Scientist: What surface does the binder cover on this target, the N-terminal domain of a resolvase from Actinomycetes?

Colleague: It lies across loops and short helical stretches rich in charged and polar side chains, and extends onto a more hydrophobic area that includes the helix near the target's C-terminus.

Scientist: Here is the target sequence: MDNAIIYARSAGNSEQQVKRQRKLCRSYLREVGLTEVGFVAEYGHPGRGLSVVVNAAASKGATEVIICDLSRLGRTSLVNLKNSNLLEEAGLTIHVAAGIVSGPVTDDDIRDKMLLFAETDLNTLYGDDVTER

And here is the starting design, an 84-residue minibinder: MTSKEYYAKYGGRGARLIALILEELDKYLPYVKSREEAEKLIDKVLDLVFEYIEDDGIDVENATEEEVRERVRELVIIEYVMAQ

Modelled complex:
Amino acid sequence: MDNAIIYARSAGNSEQQVKRQRKLCRSYLREVGLTEVGFVAEYGHPGRGLSVVVNAAASKGATEVIICDLSRLGRTSLVNLKNSNLLEEAGLTIHVAAGIVSGPVTDDDIRDKMLLFAETDLNTLYGDDVTER
Amino acid sequence: MTSKEYYAKYGGRGARLIALILEELDKYLPYVKSREEAEKLIDKVLDLVFEYIEDDGIDVENATEEEVRERVRELVIIEYVMAQ
């Protein structure tokens, strides 16, 4: 049974939001059979709290980090991918507990996704494919 | 604040921004792989868009149309496209 750190973040300094995120992440942990060994809350933009996650994971033998949704790691594609890479380069598997697709985030094409997001906007990616689907 | 909390606070008089969020989302829903994912995307955007607006220091009651649409687009990218 693998050990996990929960990371929660509220840009608006809301303890209620952080508690709600932890509750959702704990529900996910029970469903998938992971063990919570740490909890890191960050207020504002993602930054030093992710370093705290990495250090806590090393100290507590965690290989998993749980976030409520991908927005916890940043609001732009580049910041999000940078922070995802930071966690994955530290040996952590990222899990999304309450996303559109919940579960582990695979790192197979992270570089390809980074290049795609950096070179296209959403309208170009989907708008140029304006066909009936 | 979530869109549900916003609507509860302002009712029909505050529905302008909710309608705008759904209008912008509607542009992307045809490209979502399933009905279940579309419903989750709608719920997630409604949960987070006002947080994005507030995070940028924008008063939700005074947010412009483009400020709202931009944050909806950010959410579609982060929560759906990057999750694929």

Colleague: The binder meets the target mainly through its third and fourth helices. All structures and binding effects here are computed, not measured, and may be mistaken.

Scientist: Each design is compared with the baseline, the best one so far. What happens with Asp55Lys, Tyr80Glu and Gln84Leu in the binder?

Colleague: The modelled interface deteriorates sharply, and no reliable pose emerges. In the baseline, Asp55 rests on the target's Ala11, Tyr80 lies against its Ile100, and Gln84 makes a backbone hydrogen bond to its Lys113. A lysine near the target's Arg75 might be repelled, and glutamate is a poor partner for isoleucine, but the three effects cannot be separated.

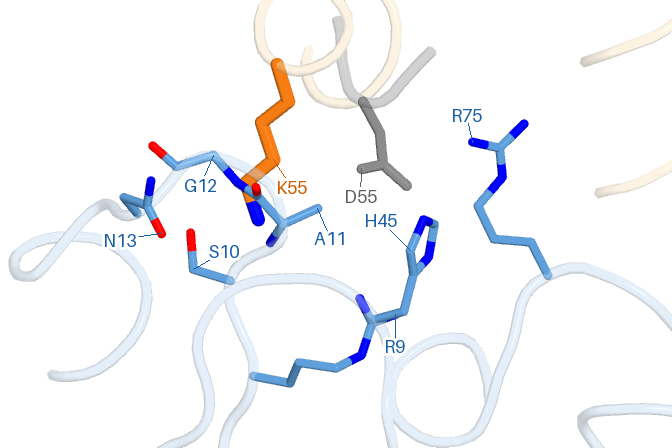
Asp55Lys laid onto the baseline pose near the target's Ala11, His45 and Arg75, with the old side chain gray, the new one orange and target residues blue. Each close-up shows one of several predicted models, with close polar atoms joined by dashes; the discussion ignores those that don't recur across predictions.

Scientist: What about Tyr6Arg, in the binder's first helix?

Colleague: It outperforms the start in silico and becomes the baseline. Neither side chain makes lasting contact with the target, so any effect is probably indirect. Elsewhere, binder Arg73 picks up the target's Thr124, Ile77 moves from the target's Phe117 to Leu125, and Tyr80 takes over Phe117. Binder Gln84 loses its backbone hydrogen bond.

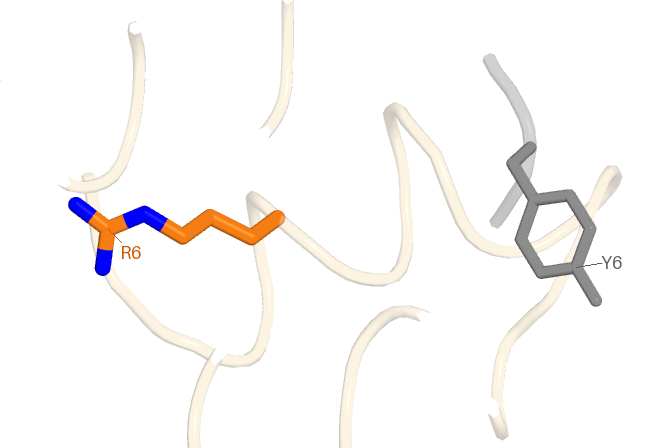
Tyr6Arg with the old binder laid onto the new pose, and no target residue close enough to draw.

Scientist: And Tyr31Phe with Arg71Leu?

Colleague: The modelled interface improves, and both are carried forward. Tyr31, in the second helix, packs against the target's Phe117 and Glu119, whereas phenylalanine only grazes Thr120. Binder position 71 has no persistent contact either way, and the recent contacts with the target's Thr124 and Leu125 disappear. The contacts don't explain this gain.

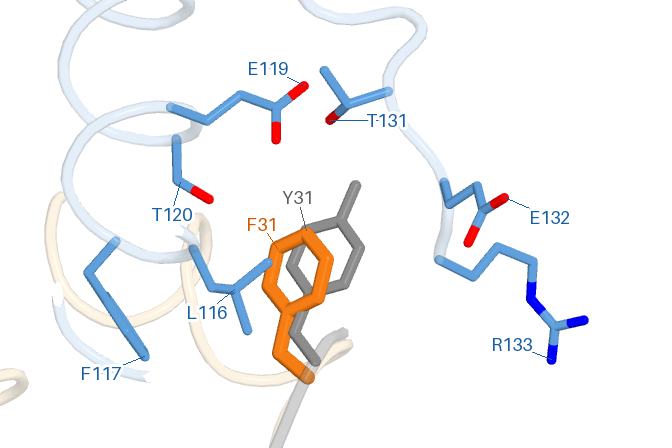
Tyr31Phe beside the target's Phe117, Glu119 and Thr120.

Scientist: How does Lys44Arg fare, in the third helix?

Colleague: It underperforms in silico. Arginine keeps the lysine's salt bridge to the target's Asp69 and its hydrogen bond to the backbone of Ala98, but no longer packs against Asp69 or Ile100. Binder Tyr52 gains hydrogen bonds, while Glu79 loses one to the target's Ser71. The broader arginine tip may disturb the neighbouring fit, despite preserving the charge.

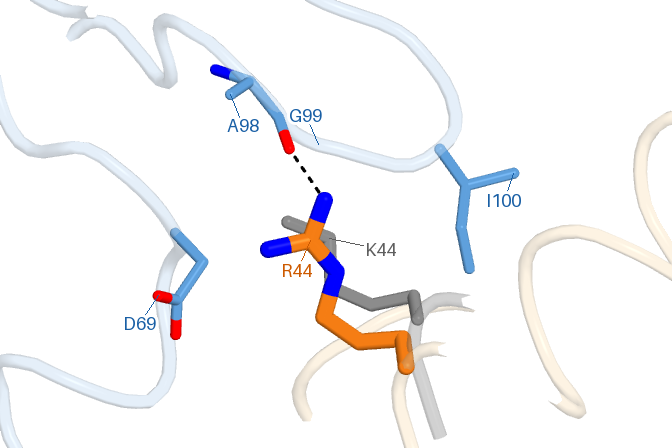
Lys44Arg with the target's Asp69, Ala98, Gly99 and Ile100.

Scientist: Suppose the replacements are Lys40Glu and Glu79Arg.

Colleague: That design underperforms badly in silico, with no dependable pose. Binder Lys40 normally leans on the target's Ile100. Glu79, in the fourth helix, hydrogen-bonds to the backbone of the target's Leu70 and Ser71 and to the serine side chain. It also sits near the like-charged target Asp69, which makes arginine look attractive. Yet arginine cannot accept hydrogen bonds as a carboxylate does. That is a plausible cause, though Lys40Glu could contribute.

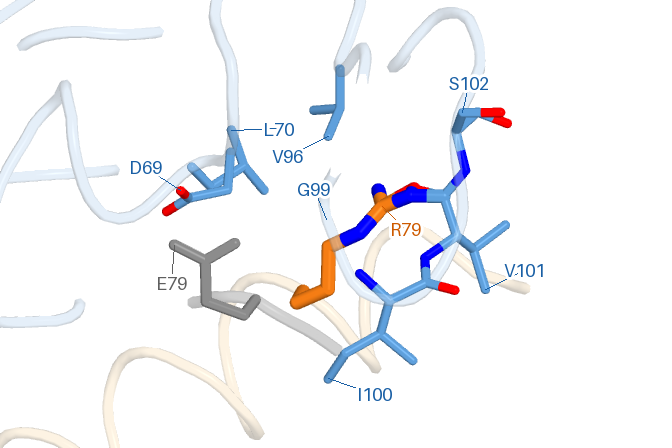
Glu79Arg near the target's Asp69, Leu70 and Ile100.

Scientist: What comes of Ser3Tyr and Lys44Leu?

Colleague: The modelled interface holds about level, so the baseline stays. Binder position 3 has no regular contact before or after. Leucine gives up the lysine's salt bridge and hydrogen bond and just brushes the target's Gly99 and Ile100. Binder Tyr52 gains contacts with the target's Arg9, Ala11 and Ser71, while Asp55 loses a hydrogen bond. The salt bridge therefore seems dispensable.

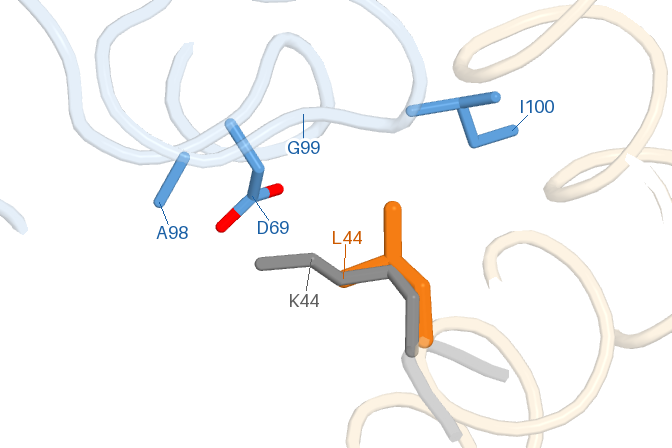
Lys44Leu beside the target's Asp69, Gly99 and Ile100.

Scientist: Tyr52His together with Glu74Asp?

Colleague: Here the modelled interface deteriorates. Histidine still packs against the target's Arg75, but loses the tyrosine's hydrogen bond to Ser71 and its backbone bond to Arg75. Binder Asp74 keeps the glutamate's contact with the target's Thr76 and its bond to the Ser77 side chain, but not the bond to that serine's backbone. Both replacements shorten a side chain, so lost reach could matter at either site.

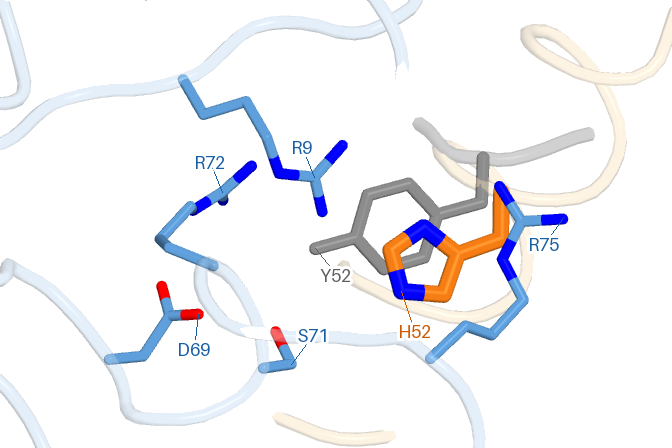
Tyr52His among the target's Arg9, Ser71, Arg72 and Arg75.

Scientist: How about Asp56Glu and Met82Tyr?

Colleague: They underperform by a wide margin in silico, leaving the pose uncertain. Binder Asp56 forms a salt bridge with the target's Arg75, and Met82 fits among the target's Ser77, Asn80, Leu81 and Met114. A rigid aromatic ring may not fit where flexible methionine does, or the longer acid may misalign the bridge.

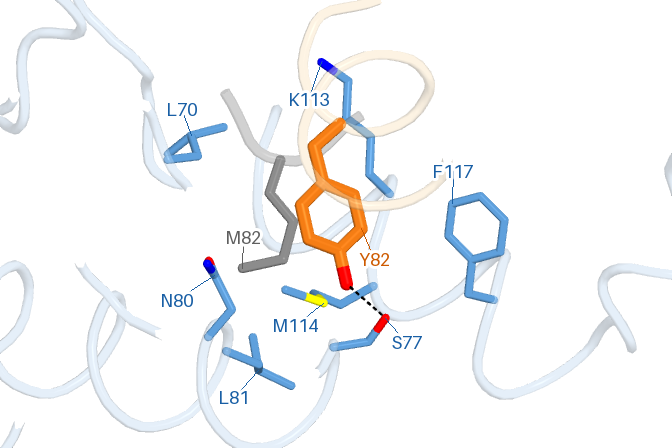
Met82Tyr with the target's Ser77, Asn80, Leu81 and Met114.

Scientist: What do Glu51Gln and Glu79Tyr do?

Colleague: The modelled interface deteriorates severely, and the binder has no convincing placement. Binder Glu51 hydrogen-bonds to the target's Gln17 and pairs with its Arg72, and neutral glutamine cannot keep that salt bridge. Tyrosine puts a bulky ring where Glu79 bonds to the target backbone. Either loss could be responsible.

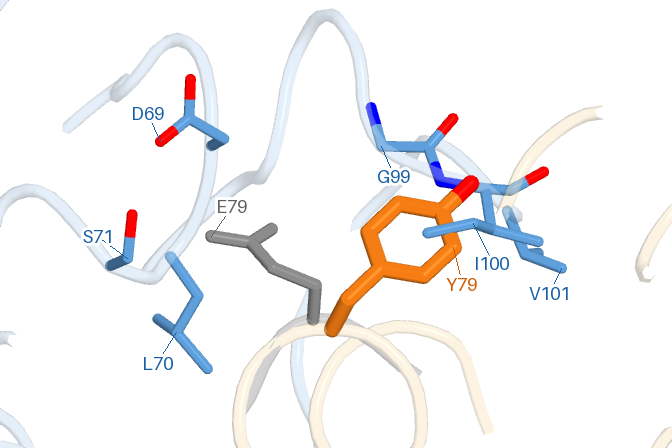
Glu79Tyr laid onto the baseline pose near the target's Asp69, Leu70 and Ser71.

Scientist: And Lys44Asp combined with Glu51Ala?

Colleague: This pair falls far short in silico, again without a trustworthy pose. Aspartate would face the target's Asp69 with the same charge, turning an attraction into likely repulsion. Alanine is too short and nonpolar to engage the target's Gln17 and Arg72. Neither effect is isolated.

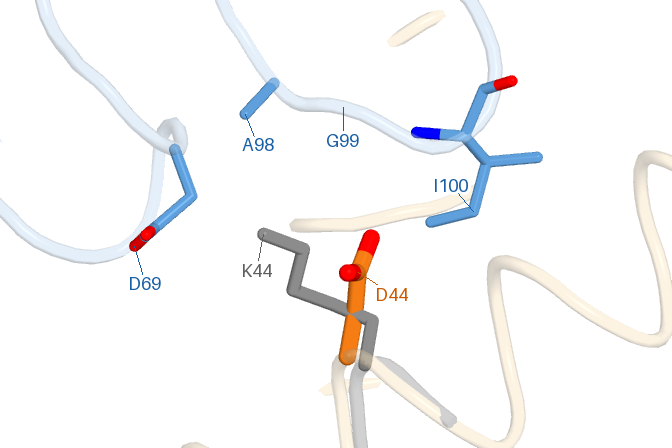
Lys44Asp laid onto the baseline pose beside the target's Asp69, Ala98 and Ile100.

Scientist: Now take Glu37Ile, Lys44Leu and Ala63Val.

Colleague: Together they outperform the baseline in silico, and all three are kept. Ile37 packs against the target's Ile100 as glutamate does, but offers a hydrophobic partner. Leu44 trades the lysine's contacts for packing on the target's Gly99, and position 63, in a binder loop, has no stable contact either way. Binder Tyr52 gains hydrogen bonds to the target's Arg9 and Ser71 backbone, and Met82 shifts from the target's Ser77 to Leu70. Lys44Leu brings no gain alongside Ser3Tyr, so its partners here may matter.

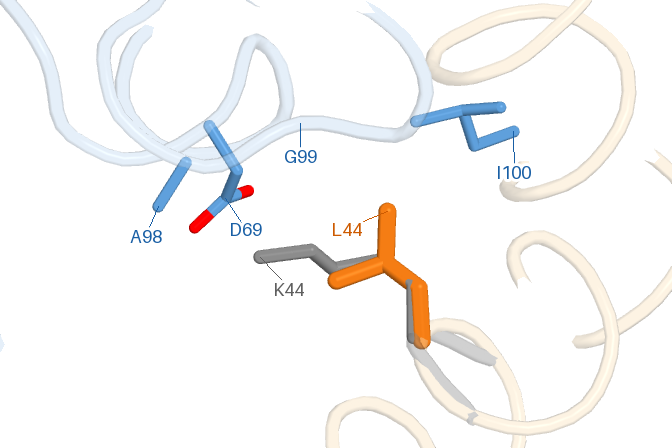
Lys44Leu near the target's Asp69, Ala98, Gly99 and Ile100.

Scientist: What follows from Asp55Val and Gln84Asp?

Colleague: A large deterioration of the modelled interface. Valine still touches the target's Ala11, but loses the aspartate's packing and hydrogen bond at Gly12. The binder's terminal residue only skims the target's Lys113 in either form. Binder Leu44 and Leu48 also lose contacts, although Glu51 gains a bond to the target's Ala11 backbone. Position 55 shows the clearer local change, suggesting that it needs a polar group.

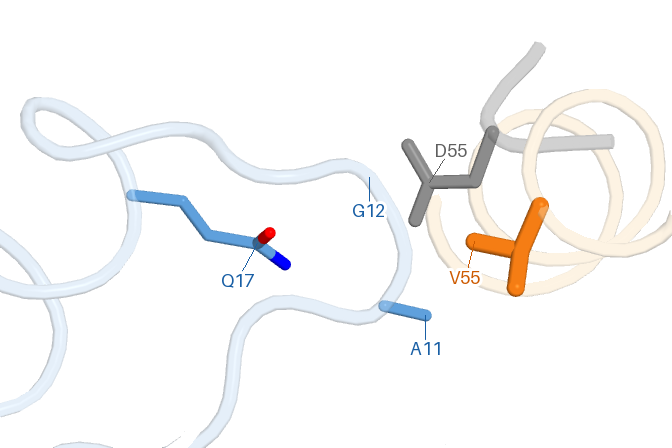
Asp55Val with the target's Ala11, Gly12 and Gln17.

Scientist: Where do Leu41Glu and Val81Ala lead?

Colleague: The design underperforms heavily in silico and finds no secure pose. Binder Leu41 lies against the target's Ile100, and Val81 against its Lys113. One replacement brings charge to a hydrophobic contact and the other removes packing surface, so both may do harm.

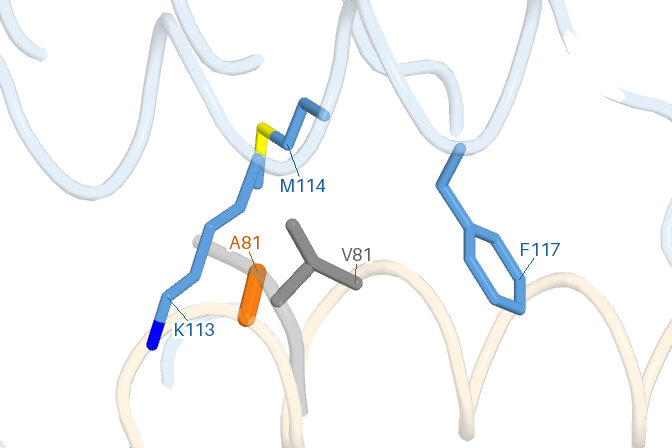
Val81Ala beside the target's Lys113, Met114 and Phe117.

Scientist: What if Glu79Tyr is paired with Gln84Thr?

Colleague: The modelled interface deteriorates greatly, with the pose unresolved. Gln84 has only a glancing contact with the target's Lys113, whereas Glu79 holds hydrogen bonds to its Leu70 and Ser71. Every design replacing Glu79 loses a reliable pose, which points to that glutamate, although it is never replaced alone.

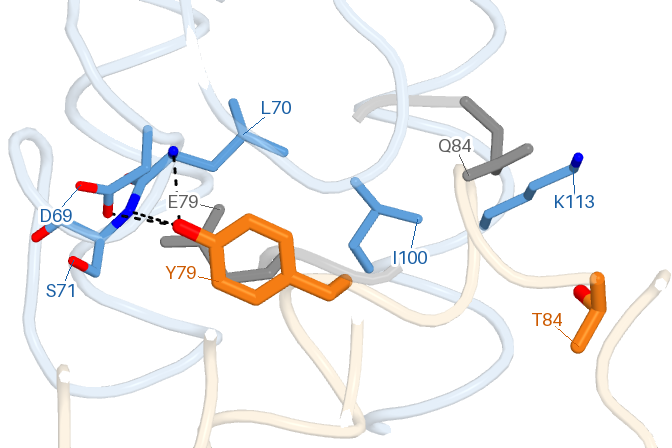
Glu79Tyr and Gln84Thr with the target's Asp69, Leu70, Ser71 and Lys113.

Scientist: Consider Tyr28His, Ile37Trp and Ile78Asp.

Colleague: These underperform drastically in silico, and no credible pose results. Binder Tyr28 hardly reaches the target's Asp121, and Ile37 rests on its Ile100. Ile78, however, nestles among the target's Leu70, Arg75, Thr76, Ser77 and Asn80. Burying an aspartate there is probably costly, though the large tryptophan could also crowd its site.

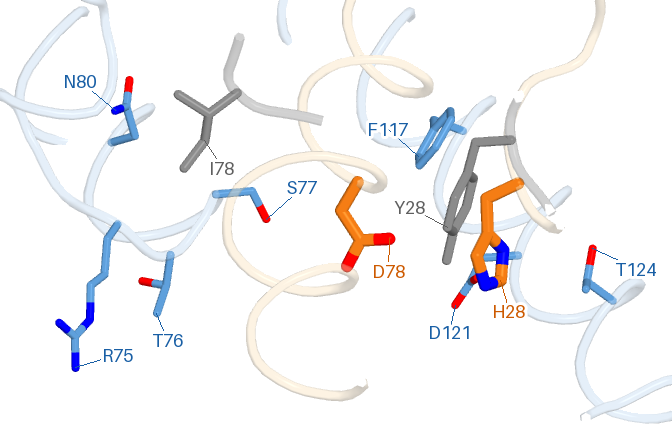
Ile78Asp and Tyr28His laid onto the baseline pose, with the target's Arg75, Ser77, Asn80 and Asp121.

Scientist: How do Lys40Met and Tyr52Asp compare with the baseline?

Colleague: The modelled interface deteriorates markedly, and the binder shifts. Methionine keeps the lysine's contact with the target's Ile100. Asp52 stays against the target's Arg75 and gains a salt bridge to it, but loses the tyrosine's hydrogen bonds to Arg9, Ser71 and Arg72 and its packing on Ala11 and Ser71. The fourth helix loses contacts too, while binder Leu44 and Asp55 gain some. As with histidine, a shorter side chain seems unable to span this site.

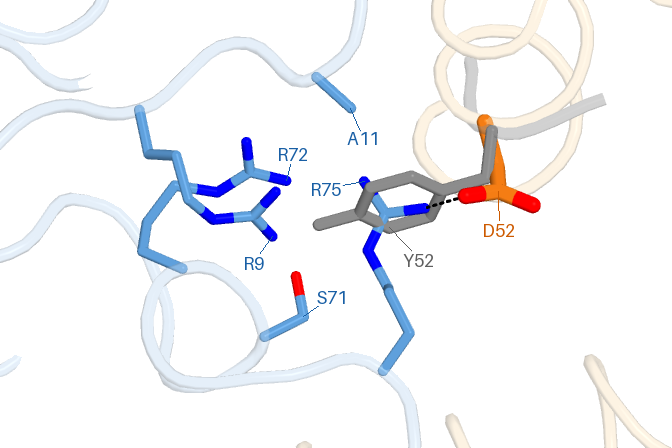
Tyr52Asp among the target's Arg9, Ala11, Ser71, Arg72 and Arg75.

Scientist: What about Phe31Tyr and Asp55Glu?

Colleague: The modelled interface improves, making this the baseline. The restored Tyr31 packs against the target's Thr124, where phenylalanine only grazes Thr120. Glu55 keeps the target's Ala11 and gives up Gly12, but now packs against and hydrogen-bonds to His45 and forms a salt bridge with Arg75. Its extra carbon plausibly supplies the reach, though the credit may be shared with Tyr31.

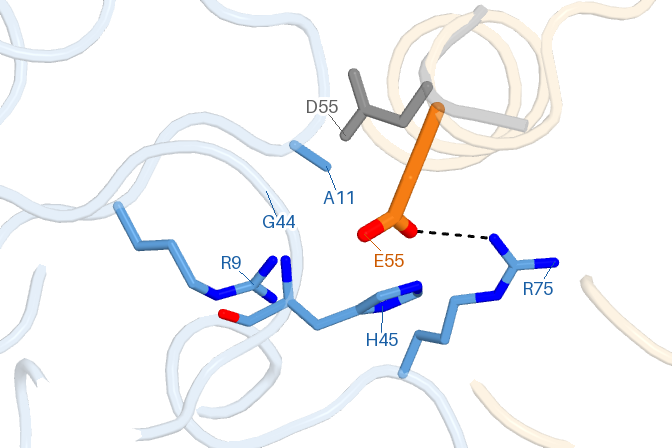
Asp55Glu with the old binder laid onto the new pose, near the target's Ala11, His45 and Arg75.

Scientist: And Glu55Asp with Arg73Lys?

Colleague: That combination underperforms in silico. Aspartate retains only the target's Ala11, losing His45 and Arg75. Lys73 packs against the target's Leu122, which the arginine only brushes along with Ala118. Binder Val76 and Tyr80 also lose the target's Phe117, and Leu44 loses Gly99. This supports the longer acid at position 55 without isolating it.

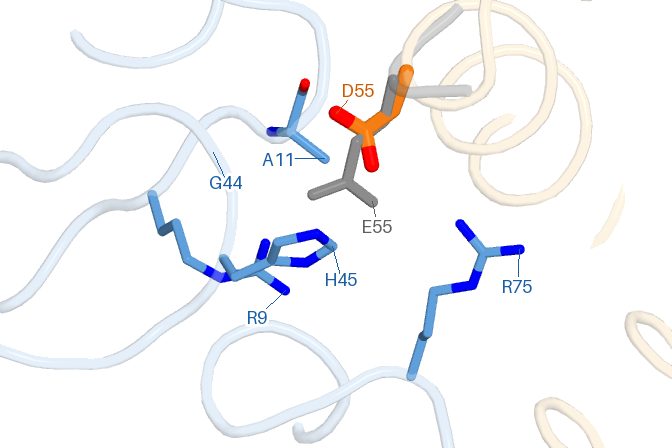
Glu55Asp with the target's Ala11, His45 and Arg75.

Scientist: Which design is best overall?

Colleague: The one from Phe31Tyr and Asp55Glu, which far outperforms the start in silico and has a confidently predicted interface. Relative to the start, it carries Tyr6Arg, Glu37Ile, Lys44Leu, Asp55Glu, Ala63Val and Arg71Leu.

Its sequence is: MTSKERYAKYGGRGARLIALILEELDKYLPYVKSREIAEKLIDLVLDLVFEYIEEDGIDVENVTEEEVRELVRELVIIEYVMAQ

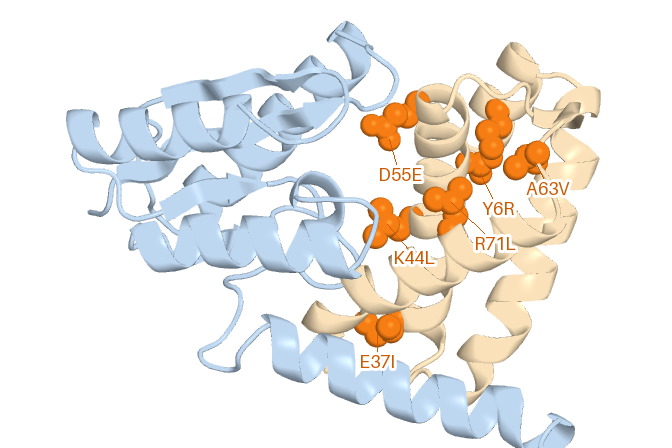
The final complex, with the target pale blue, the binder pale orange and the side chains that differ from the start as orange spheres.

Scientist: So what does this target want from a binder?

Colleague: The predictions favor acids at binder positions 51, 55 and 56, facing the target's Arg72 and Arg75, with glutamate at 55 to reach His45. They favor tyrosine at 52 to span the target's Arg9, Ser71 and Arg72, and glutamates at 74 and 79 to bond with the target backbone at Ser77, Leu70 and Ser71.

Hydrophobic side chains carry much of the rest. Binder Ile78, Val81 and Met82 gather around the target's Leu70, Val76 and Tyr80 meet its Phe117, and Leu41 meets its Ile100. Position 44 tolerates leucine without a salt bridge.

The predictions argue against acids at 41, 44, 78 or 80, shorter side chains at 52, lysine or valine at 55, arginine at 44, and bulky replacements at 79 or 82. Most of those warnings come from combined replacements, so the role of each position remains an inference.